Nanobody variants against Helicobacter TsaE

A helix-borne glutamate, set beside a run of small and hydrophobic residues, marked this site on TsaE, a Helicobacter tRNA threonylcarbamoyladenosine biosynthesis protein. The binder was a 116-residue nanobody. Every structure and outcome here was computed, and nothing was measured in a lab.

Target sequence: MRLQASLENLGPVLESLHAKIASHPLPLVFLLQGDLASGKTTLVQRFCAALNAPHATSPTFSLLHTYQAPKFNIYHYDFYLKSLPELVALGVLEHLELEGVHFVEWGGGLKEMLIQAGFKVCVVGLTRLDQDRLYEIVDG

Starting nanobody: QLQLVESGGGLVQAGGSLRLSCTASGSTRVMGWFRQGPGKEREFVAVISLRLGIPYYVDSVKGRFTISRDNAKNTLYLQMNSLKSEDTAVYYCAAVSRGEELKQYWGKGTRVTVSS

Here is the predicted structure of the unmutated complex.
């Protein structure tokens, strides 16, 4: 699915994420792909805000943020500058087994490993355009 | 408090084989091996997830080392074949417990020396 939207009007993008959640068993992993300033973090924040999901973990954790929504927990990971072996050794695969919705920034090497391990994965590509962003949401 | 005890280190000739063991005092979700050579920083060697059963290796040991675990004994193994002098290091067992925070536990290490 391909959607063009502004940061001020993410409603259709958020609905597409909810459609994926409704059509997959949990846990579901969204791998967010895009350059710096592509809007990955903003998308997760807007998703959590739309669900009134309060932040449940200390703000001092730089790798993982947890949010509690009425229907599920939301886990937001930022793996900037982490190698694939480091992520595995930190127990990331085991953490992704927690029931809920997982948003992973900078997990580019994880896709094939997660699919092979039986995780349900959706890839969300974010590309800056002149005035808007292109969102590409596909099953892995 | 999770405790990890390594064993099986020693002196071995290049081209030889050695098997390391690591026993955990309780249940773990992921276990792995790291090593620290003389004058070097600690580096990742291999990891396996108890639940997922997926082994992963650093490139320099692929095809030579095999990680495995015995879940009933809470024991991790590293079979090291075709050993090279660059494999000389203190080998450390590491494990992660389940929780909202990602926390690693470490053993005291076992020394492996590969002679030419």
């Amino acid at each position: 699915m391909r959607l063009q939207a502004s940061l001020e009007n993410l409603g259709p993008v958020l609905e597409s994420l909810h459609a994926k959640i409704a059509s997959h068993p949990l846990p579901l992993v969204f791998l967010l792909q895009g350059d710096l300033a592509s809007g990955k973090t903003t998308l997760v924040q807007r998703f959590c805000a739309a669900l009134n999901a309060p932040h449940a973990t200390s703000p001092t954790f730089s790798l993982l943020h947890t949010y509690q929504a009425p229907k599920f927990n939301i886990y937001h990971y930022d793996f900037y500058l982490k190698s694939l072996p480091e992520l595995v050794a930190l127990g990331v695969l085991e953490h992704l087994e927690l029931e809920g919705v997982h948003f992973v920034e900078w997990g580019g090497g994880l896709k094939e490993m997660l699919i092979q391990a039986g995780f349900k994965v959706c890839v969300v590509g974010l590309t800056r355009l002149d005035q808007d962003r292109l969102y590409e949401i596909v099953d892995g | 408090q999770l405790q990890l005890v390594e064993s099986g280190g020693g002196l071995v000739q290049a081209g030889g084989s050695l098997r390391l063991s690591c026993t955990a005092s309780g249940s773990t979700r992921v276990m792995g091996w790291f090593r620290q050579g003389p004058g070097k920083e600690r580096e990742f060697v291999a990891v396996i997830s108890l639940r997922l059963g997926i082994p992963y290796y650093v490139d320099s040991v692929k095809g030579r080392f095999t990680i495995s675990r015995d879940n009933a004994k809470n024991t991790l193994y590293l079979q090291m074949n075709s050993l090279k002098s660059e494999d000389t290091a203190v080998y450390y067992c590491a494990a992660v417990s389940r929780g909202e925070e990602l926390k690693q536990y470490w053993g005291k290490g076992t020394r492996v020396t590969v002679s030419s």

Residues were numbered sequentially along each chain, without an antibody scheme. Each trial was compared with the working design, the best variant up to that point.

Trial 1 made Arg29Asp, at a binder arginine that lay against that glutamate, target Glu94. The variant ranked higher and became the working design. Asp29 still touched Glu94, while binder Arg51 gained target Leu93 and Ala117, and binder Leu102 gained target Val92. Placing one acid beside another hardly explained the gain, which may have come from these adjustments elsewhere.

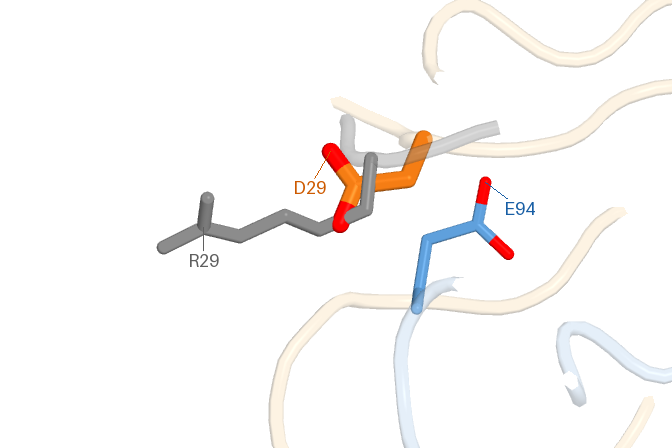
Arg29Asp beside target Glu94, with the old side chain gray, the new one orange and target residues blue. Throughout, dashed lines are the polar contacts of just the one model drawn; the description keeps to bonds found in a majority of the models.

Trial 2 tested Leu52Val/Leu102Val. Binder Leu52 had touched target Val88, Leu93 and Met113, and Leu102 had touched target Tyr77, Val92 and His95. Predicted binding was about the same, and the working design stayed. Val52 retained target Val88 and Met113, while Val102 met target Glu94, His95 and Leu98. The shorter pair seemed to trade contacts roughly evenly.

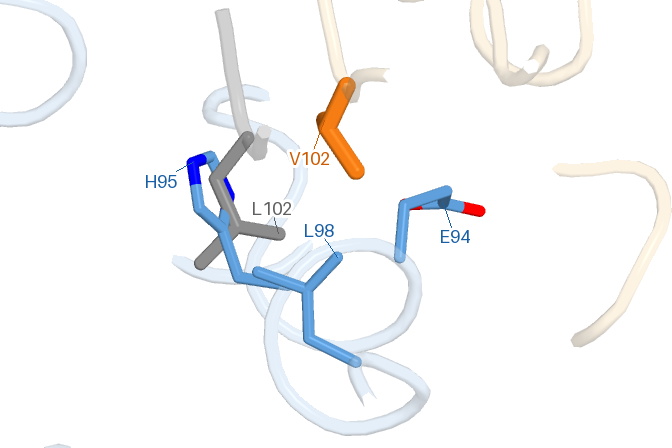
Leu102Val with target Glu94, His95 and Leu98, the old binder laid onto the new pose.

In trial 3, Asp29Trp/Gln104Arg replaced the aspartate next to target Glu94 and a glutamine that touched target Leu90 and hydrogen-bonded to the Ala89 backbone. The pair underperformed in silico. Trp29 reached target Glu94 and His95, and Arg104 kept the backbone bond but lost Leu90. That loss or the tryptophan's bulk could have been responsible, but neither mutation was tested alone.

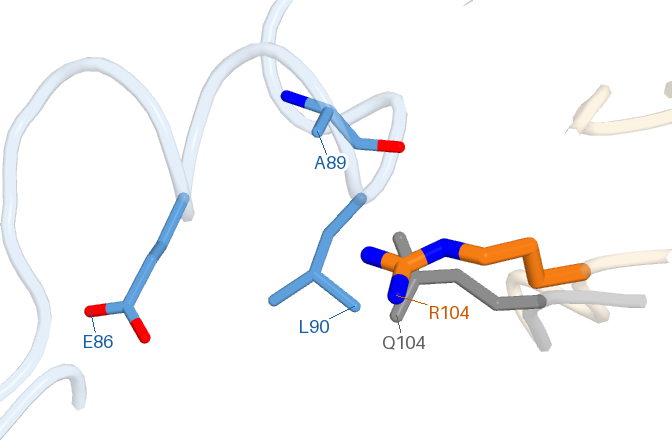
Gln104Arg with target Glu86, Ala89 and Leu90.

Trial 4, Val96Glu/Leu102Thr, changed a valine resting on target Leu90 and the leucine against target Tyr77, Val92 and His95. It ranked far lower, and the complex could not be modelled reliably. Burying a charge against leucine was a plausible cost, though the smaller, more polar threonine may have contributed.

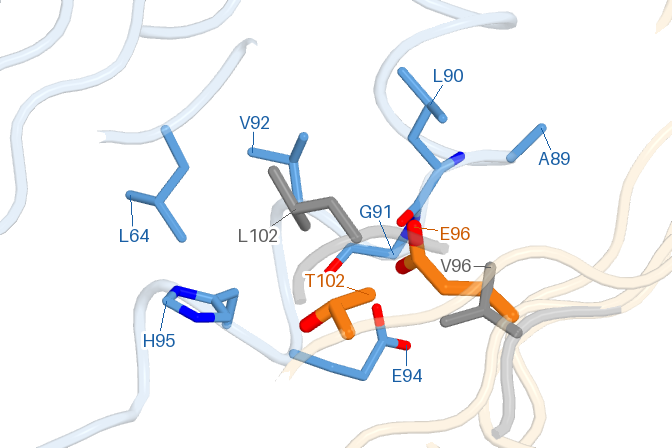
Val96Glu/Leu102Thr laid onto the earlier design's pose, with target Leu64, Ala89, Leu90, Gly91, Val92, Glu94 and His95.

Val30Tyr/Val47Ala followed in trial 5. Binder Val30 had sat against target Ala89 and Glu94, and binder Val47 against target Val88 and Ala89. Predicted binding was far weaker, with no dependable placement of the nanobody. The tyrosine ring may have crowded the helix, or the alanine may have left a gap beside it.

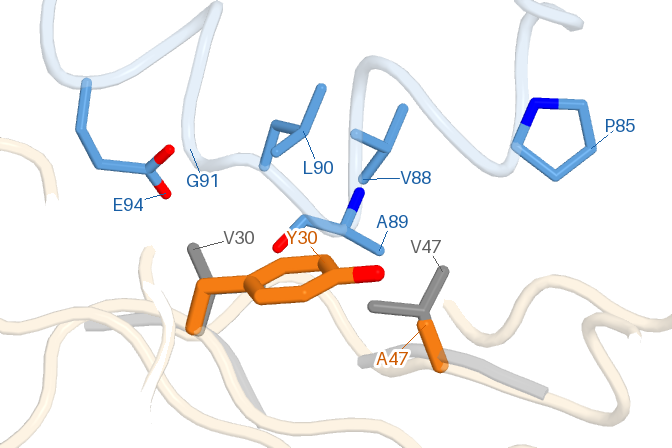
Val30Tyr/Val47Ala laid onto the earlier design's pose, with target Pro85, Val88, Ala89, Leu90, Gly91 and Glu94.

Trial 6 made Val96Leu, lengthening the side chain that touched target Leu90. This variant ranked far lower, and its binding geometry was uncertain. Since leucine preserved the hydrophobic character, limited room was the likely problem, a reading that also fitted the earlier glutamate at this position.

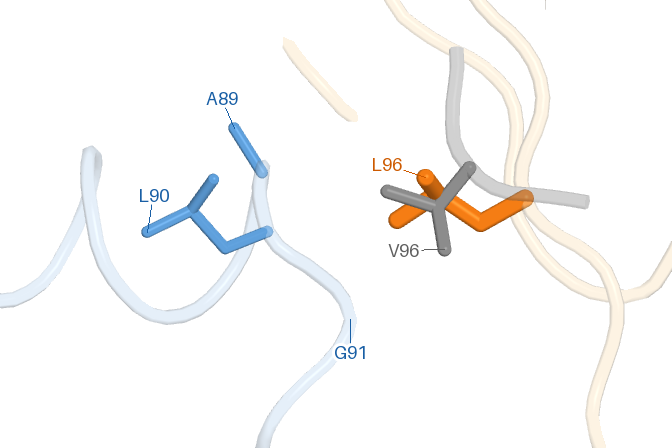
Val96Leu with target Ala89, Leu90 and Gly91.

Trial 7 tested Arg51Asn. The arginine had formed a salt bridge with target Glu97, hydrogen-bonded to the target's Ala117 backbone and lain against target Leu93 and Phe119. The mutation underperformed badly in silico and gave no trustworthy complex. Short, neutral asparagine probably could replace neither the charge pair nor the packing of arginine's long stem.

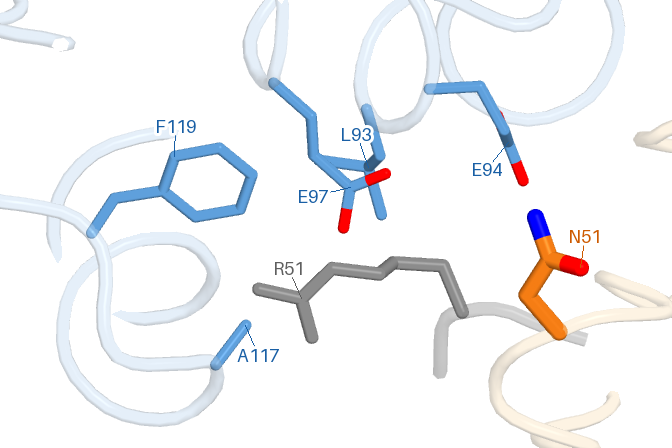
Arg51Asn laid onto the earlier design's pose, with target Leu93, Glu94, Glu97, Ala117 and Phe119.

In trial 8, Val30Ser replaced the valine touching target Ala89 and Glu94. Predicted binding was weaker. Ser30 hydrogen-bonded to the target backbone at Ala89 and Gly91, and the backbones of binder Leu50 and Arg51 gained bonds to target Glu94. These polar contacts apparently did not repay the loss of valine's packing, perhaps because they only replaced bonds to water.

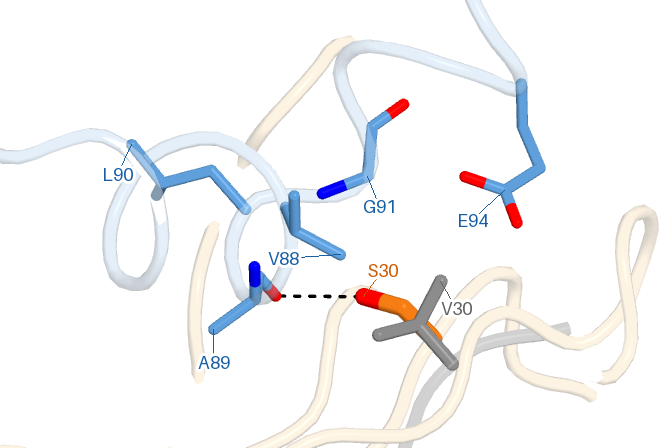
Val30Ser with target Val88, Ala89, Leu90, Gly91 and Glu94.

Trial 9, Val30Thr/Tyr56Asp, changed the same valine and a tyrosine that leaned on target Met113. It outperformed the working design in silico, and both mutations were carried forward. The nanobody shifted on the target: Thr30 touched target Val88 and hydrogen-bonded to Glu94, while Asp56 met target Pro85. Binder Phe34 gained target Leu90, and binder Phe44 gained target Glu86 and Ala89, whereas binder Asp29 and Ser49 let go of Glu94. Threonine may have helped by adding a hydroxyl to valine's branched shape, but the credit could not be divided between the mutations.

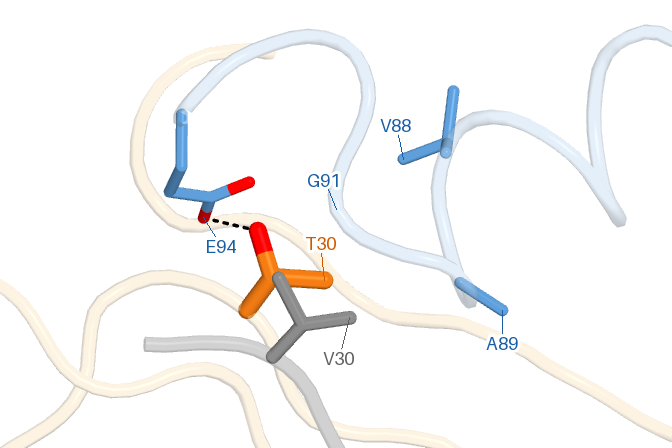
Val30Thr with target Val88, Ala89, Gly91 and Glu94.

Trial 10 made Ser97Thr, at a binder serine with no consistent target contact. The variant ranked higher and became the working design. Thr97 only grazed target Glu94, but neighboring binder Arg98 gained a salt bridge with target Glu97, while binder Leu102 lost a backbone hydrogen bond to target Thr60. The benefit was probably indirect, with the branched residue helping to orient the loop.

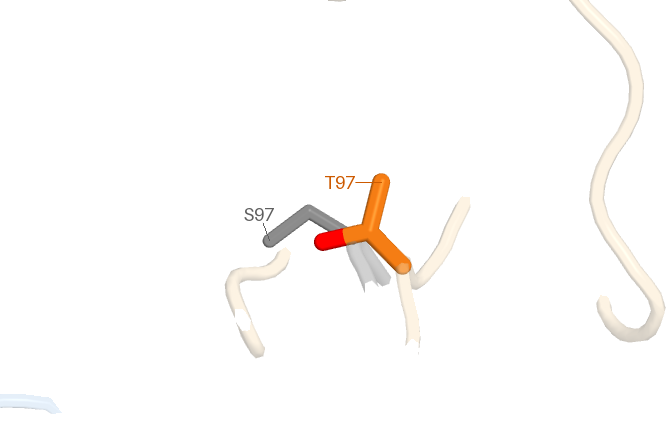
Ser97Thr, with no target residue close enough to be drawn.

Trial 11 tested Val47Leu/Arg98Gly. The valine had contacted target Pro85, Val88 and Ala89, and the arginine had paired with target Glu97. Predicted binding was much weaker, and no reliable arrangement emerged. Crowding by leucine, removal of the salt bridge and a looser loop from glycine were all possible causes.

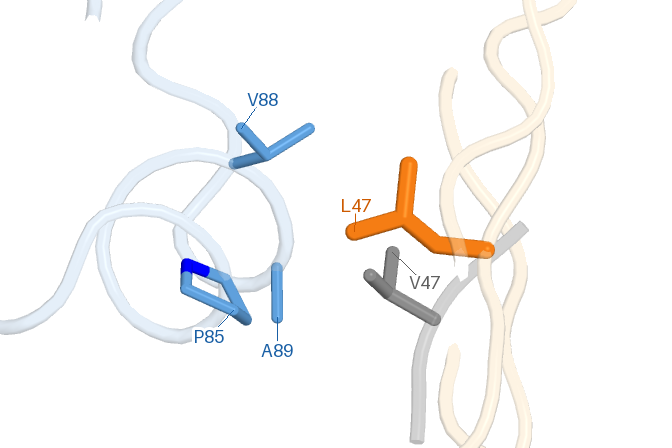
Val47Leu with target Pro85, Val88 and Ala89.

In trial 12, Leu50Val/Leu52Phe altered two binder leucines, the first without a lasting target contact and the second nestled against target Val88, Leu93 and Met113. The pair ranked far lower. The modelled complex was too uncertain for its contacts to show which mutation mattered.

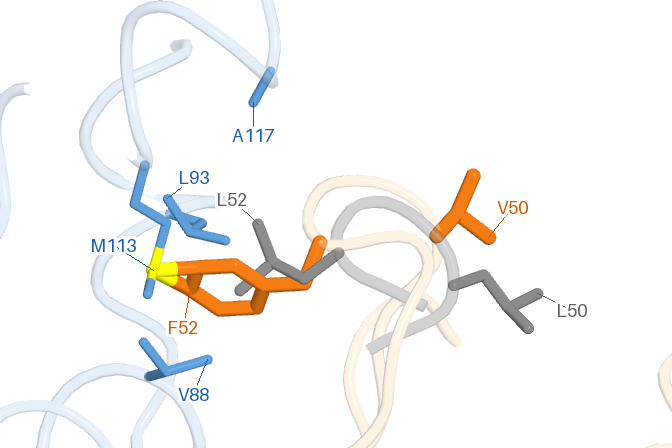
Leu50Val/Leu52Phe with target Val88, Leu93, Met113 and Ala117.

Trial 13 made Leu52Phe alone, at that same hydrophobic patch. It underperformed the working design in silico. Phe52 touched target Leu93 and Ala117 but lost Val88 and Met113, and binder Asp29 came near the like charge of target Glu94. The ring seemed to fit less well than leucine. The steeper fall in trial 12 suggested that Leu50Val had added its own cost, at least alongside phenylalanine.

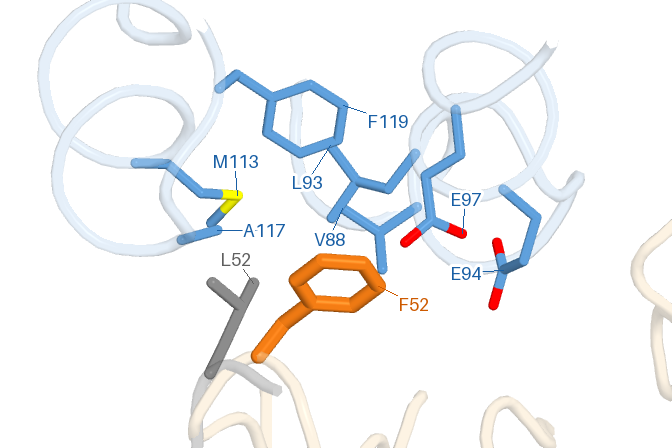
Leu52Phe with target Val88, Leu93, Glu94, Glu97, Met113, Ala117 and Phe119.

Trial 14, Thr30Ser, took a methyl group from the residue that touched target Val88 and hydrogen-bonded to Glu94. Predicted binding was far weaker. Ser30 bonded to Glu94 through both side chain and backbone, but the Val88 contact disappeared, and binder Asp29 moved against Glu94. As in trial 8, an extra hydrogen bond seemed a poor substitute for branched packing, and repulsion between the acids may have deepened the loss.

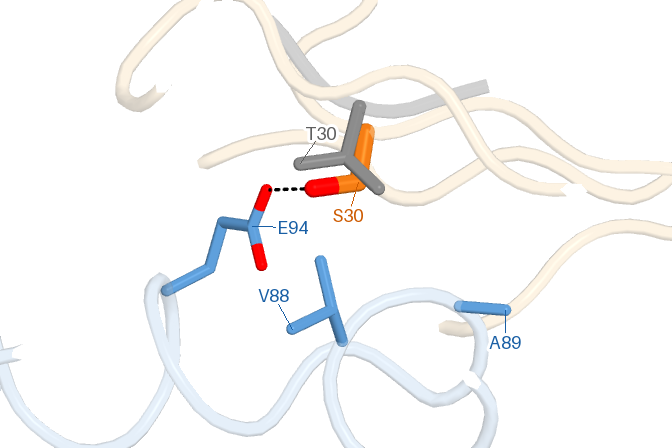
Thr30Ser with target Val88, Ala89 and Glu94.

Trial 15 tested Leu52Gln, at the leucine contacting target Val88, Leu93 and Met113. It ranked far lower, and the nanobody could not be placed with confidence. A polar amide was probably costly to bury among these nonpolar side chains.

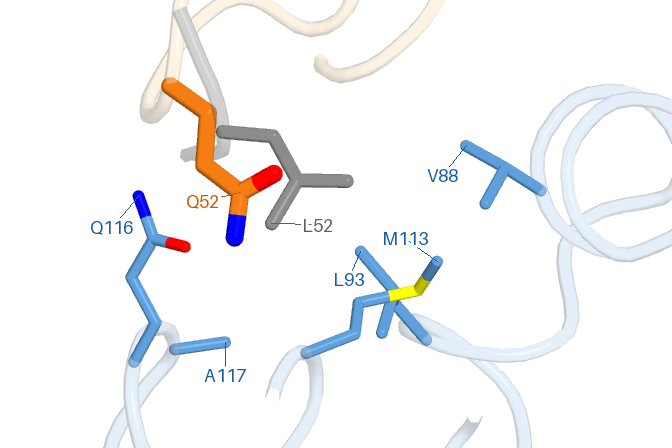
Leu52Gln laid onto the earlier design's pose, with target Val88, Leu93, Met113, Gln116 and Ala117.

The best design overall came from trial 10 and carried Arg29Asp/Val30Thr/Tyr56Asp/Ser97Thr. It ranked far higher than the start, and its interface was predicted with moderate confidence.

Final nanobody: QLQLVESGGGLVQAGGSLRLSCTASGSTDTMGWFRQGPGKEREFVAVISLRLGIPDYVDSVKGRFTISRDNAKNTLYLQMNSLKSEDTAVYYCAAVTRGEELKQYWGKGTRVTVSS

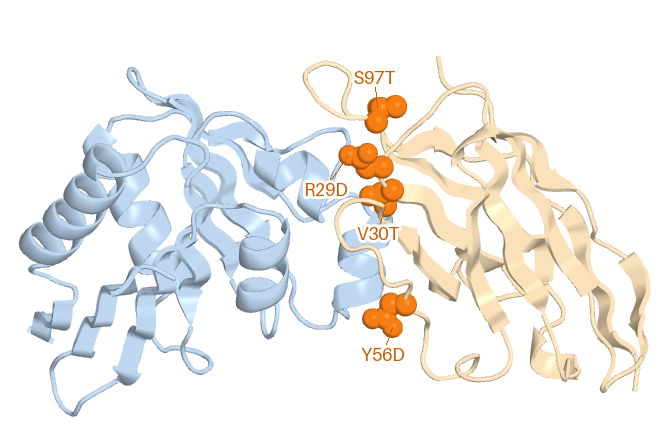
The whole final complex, with the target pale blue, the binder pale orange and side chains that differ from the start as orange spheres.

The predictions favored a binder that covered the target's surface from Pro85 to Leu93 with closely fitted hydrophobic groups and offered polar partners to target Glu94 and Glu97. At binder position 30 they preferred a small branched residue, with threonine both packing on target Val88 and bonding to Glu94. Position 52 suited an aliphatic side chain, with leucine retained and valine tolerated alongside Leu102Val, and position 96 suited valine. Binder Phe34, Phe44, Val47 and Leu102 supplied further packing and Gln104 a bond to the target backbone, though none was varied alone.

Facing target Glu97, the predictions favored the long, positive side chain of binder Arg51, joined by Arg98 once Thr97 was present. Binder Asp29 ranked above arginine for unclear reasons, and Asp56 was supported only together with Thr30. The single changes to avoid were serine at 30, asparagine at 51, an aromatic or polar residue at 52 and a longer side chain at 96. At position 30 especially, added hydrogen bonds did not strengthen predicted binding when they came at the expense of packing.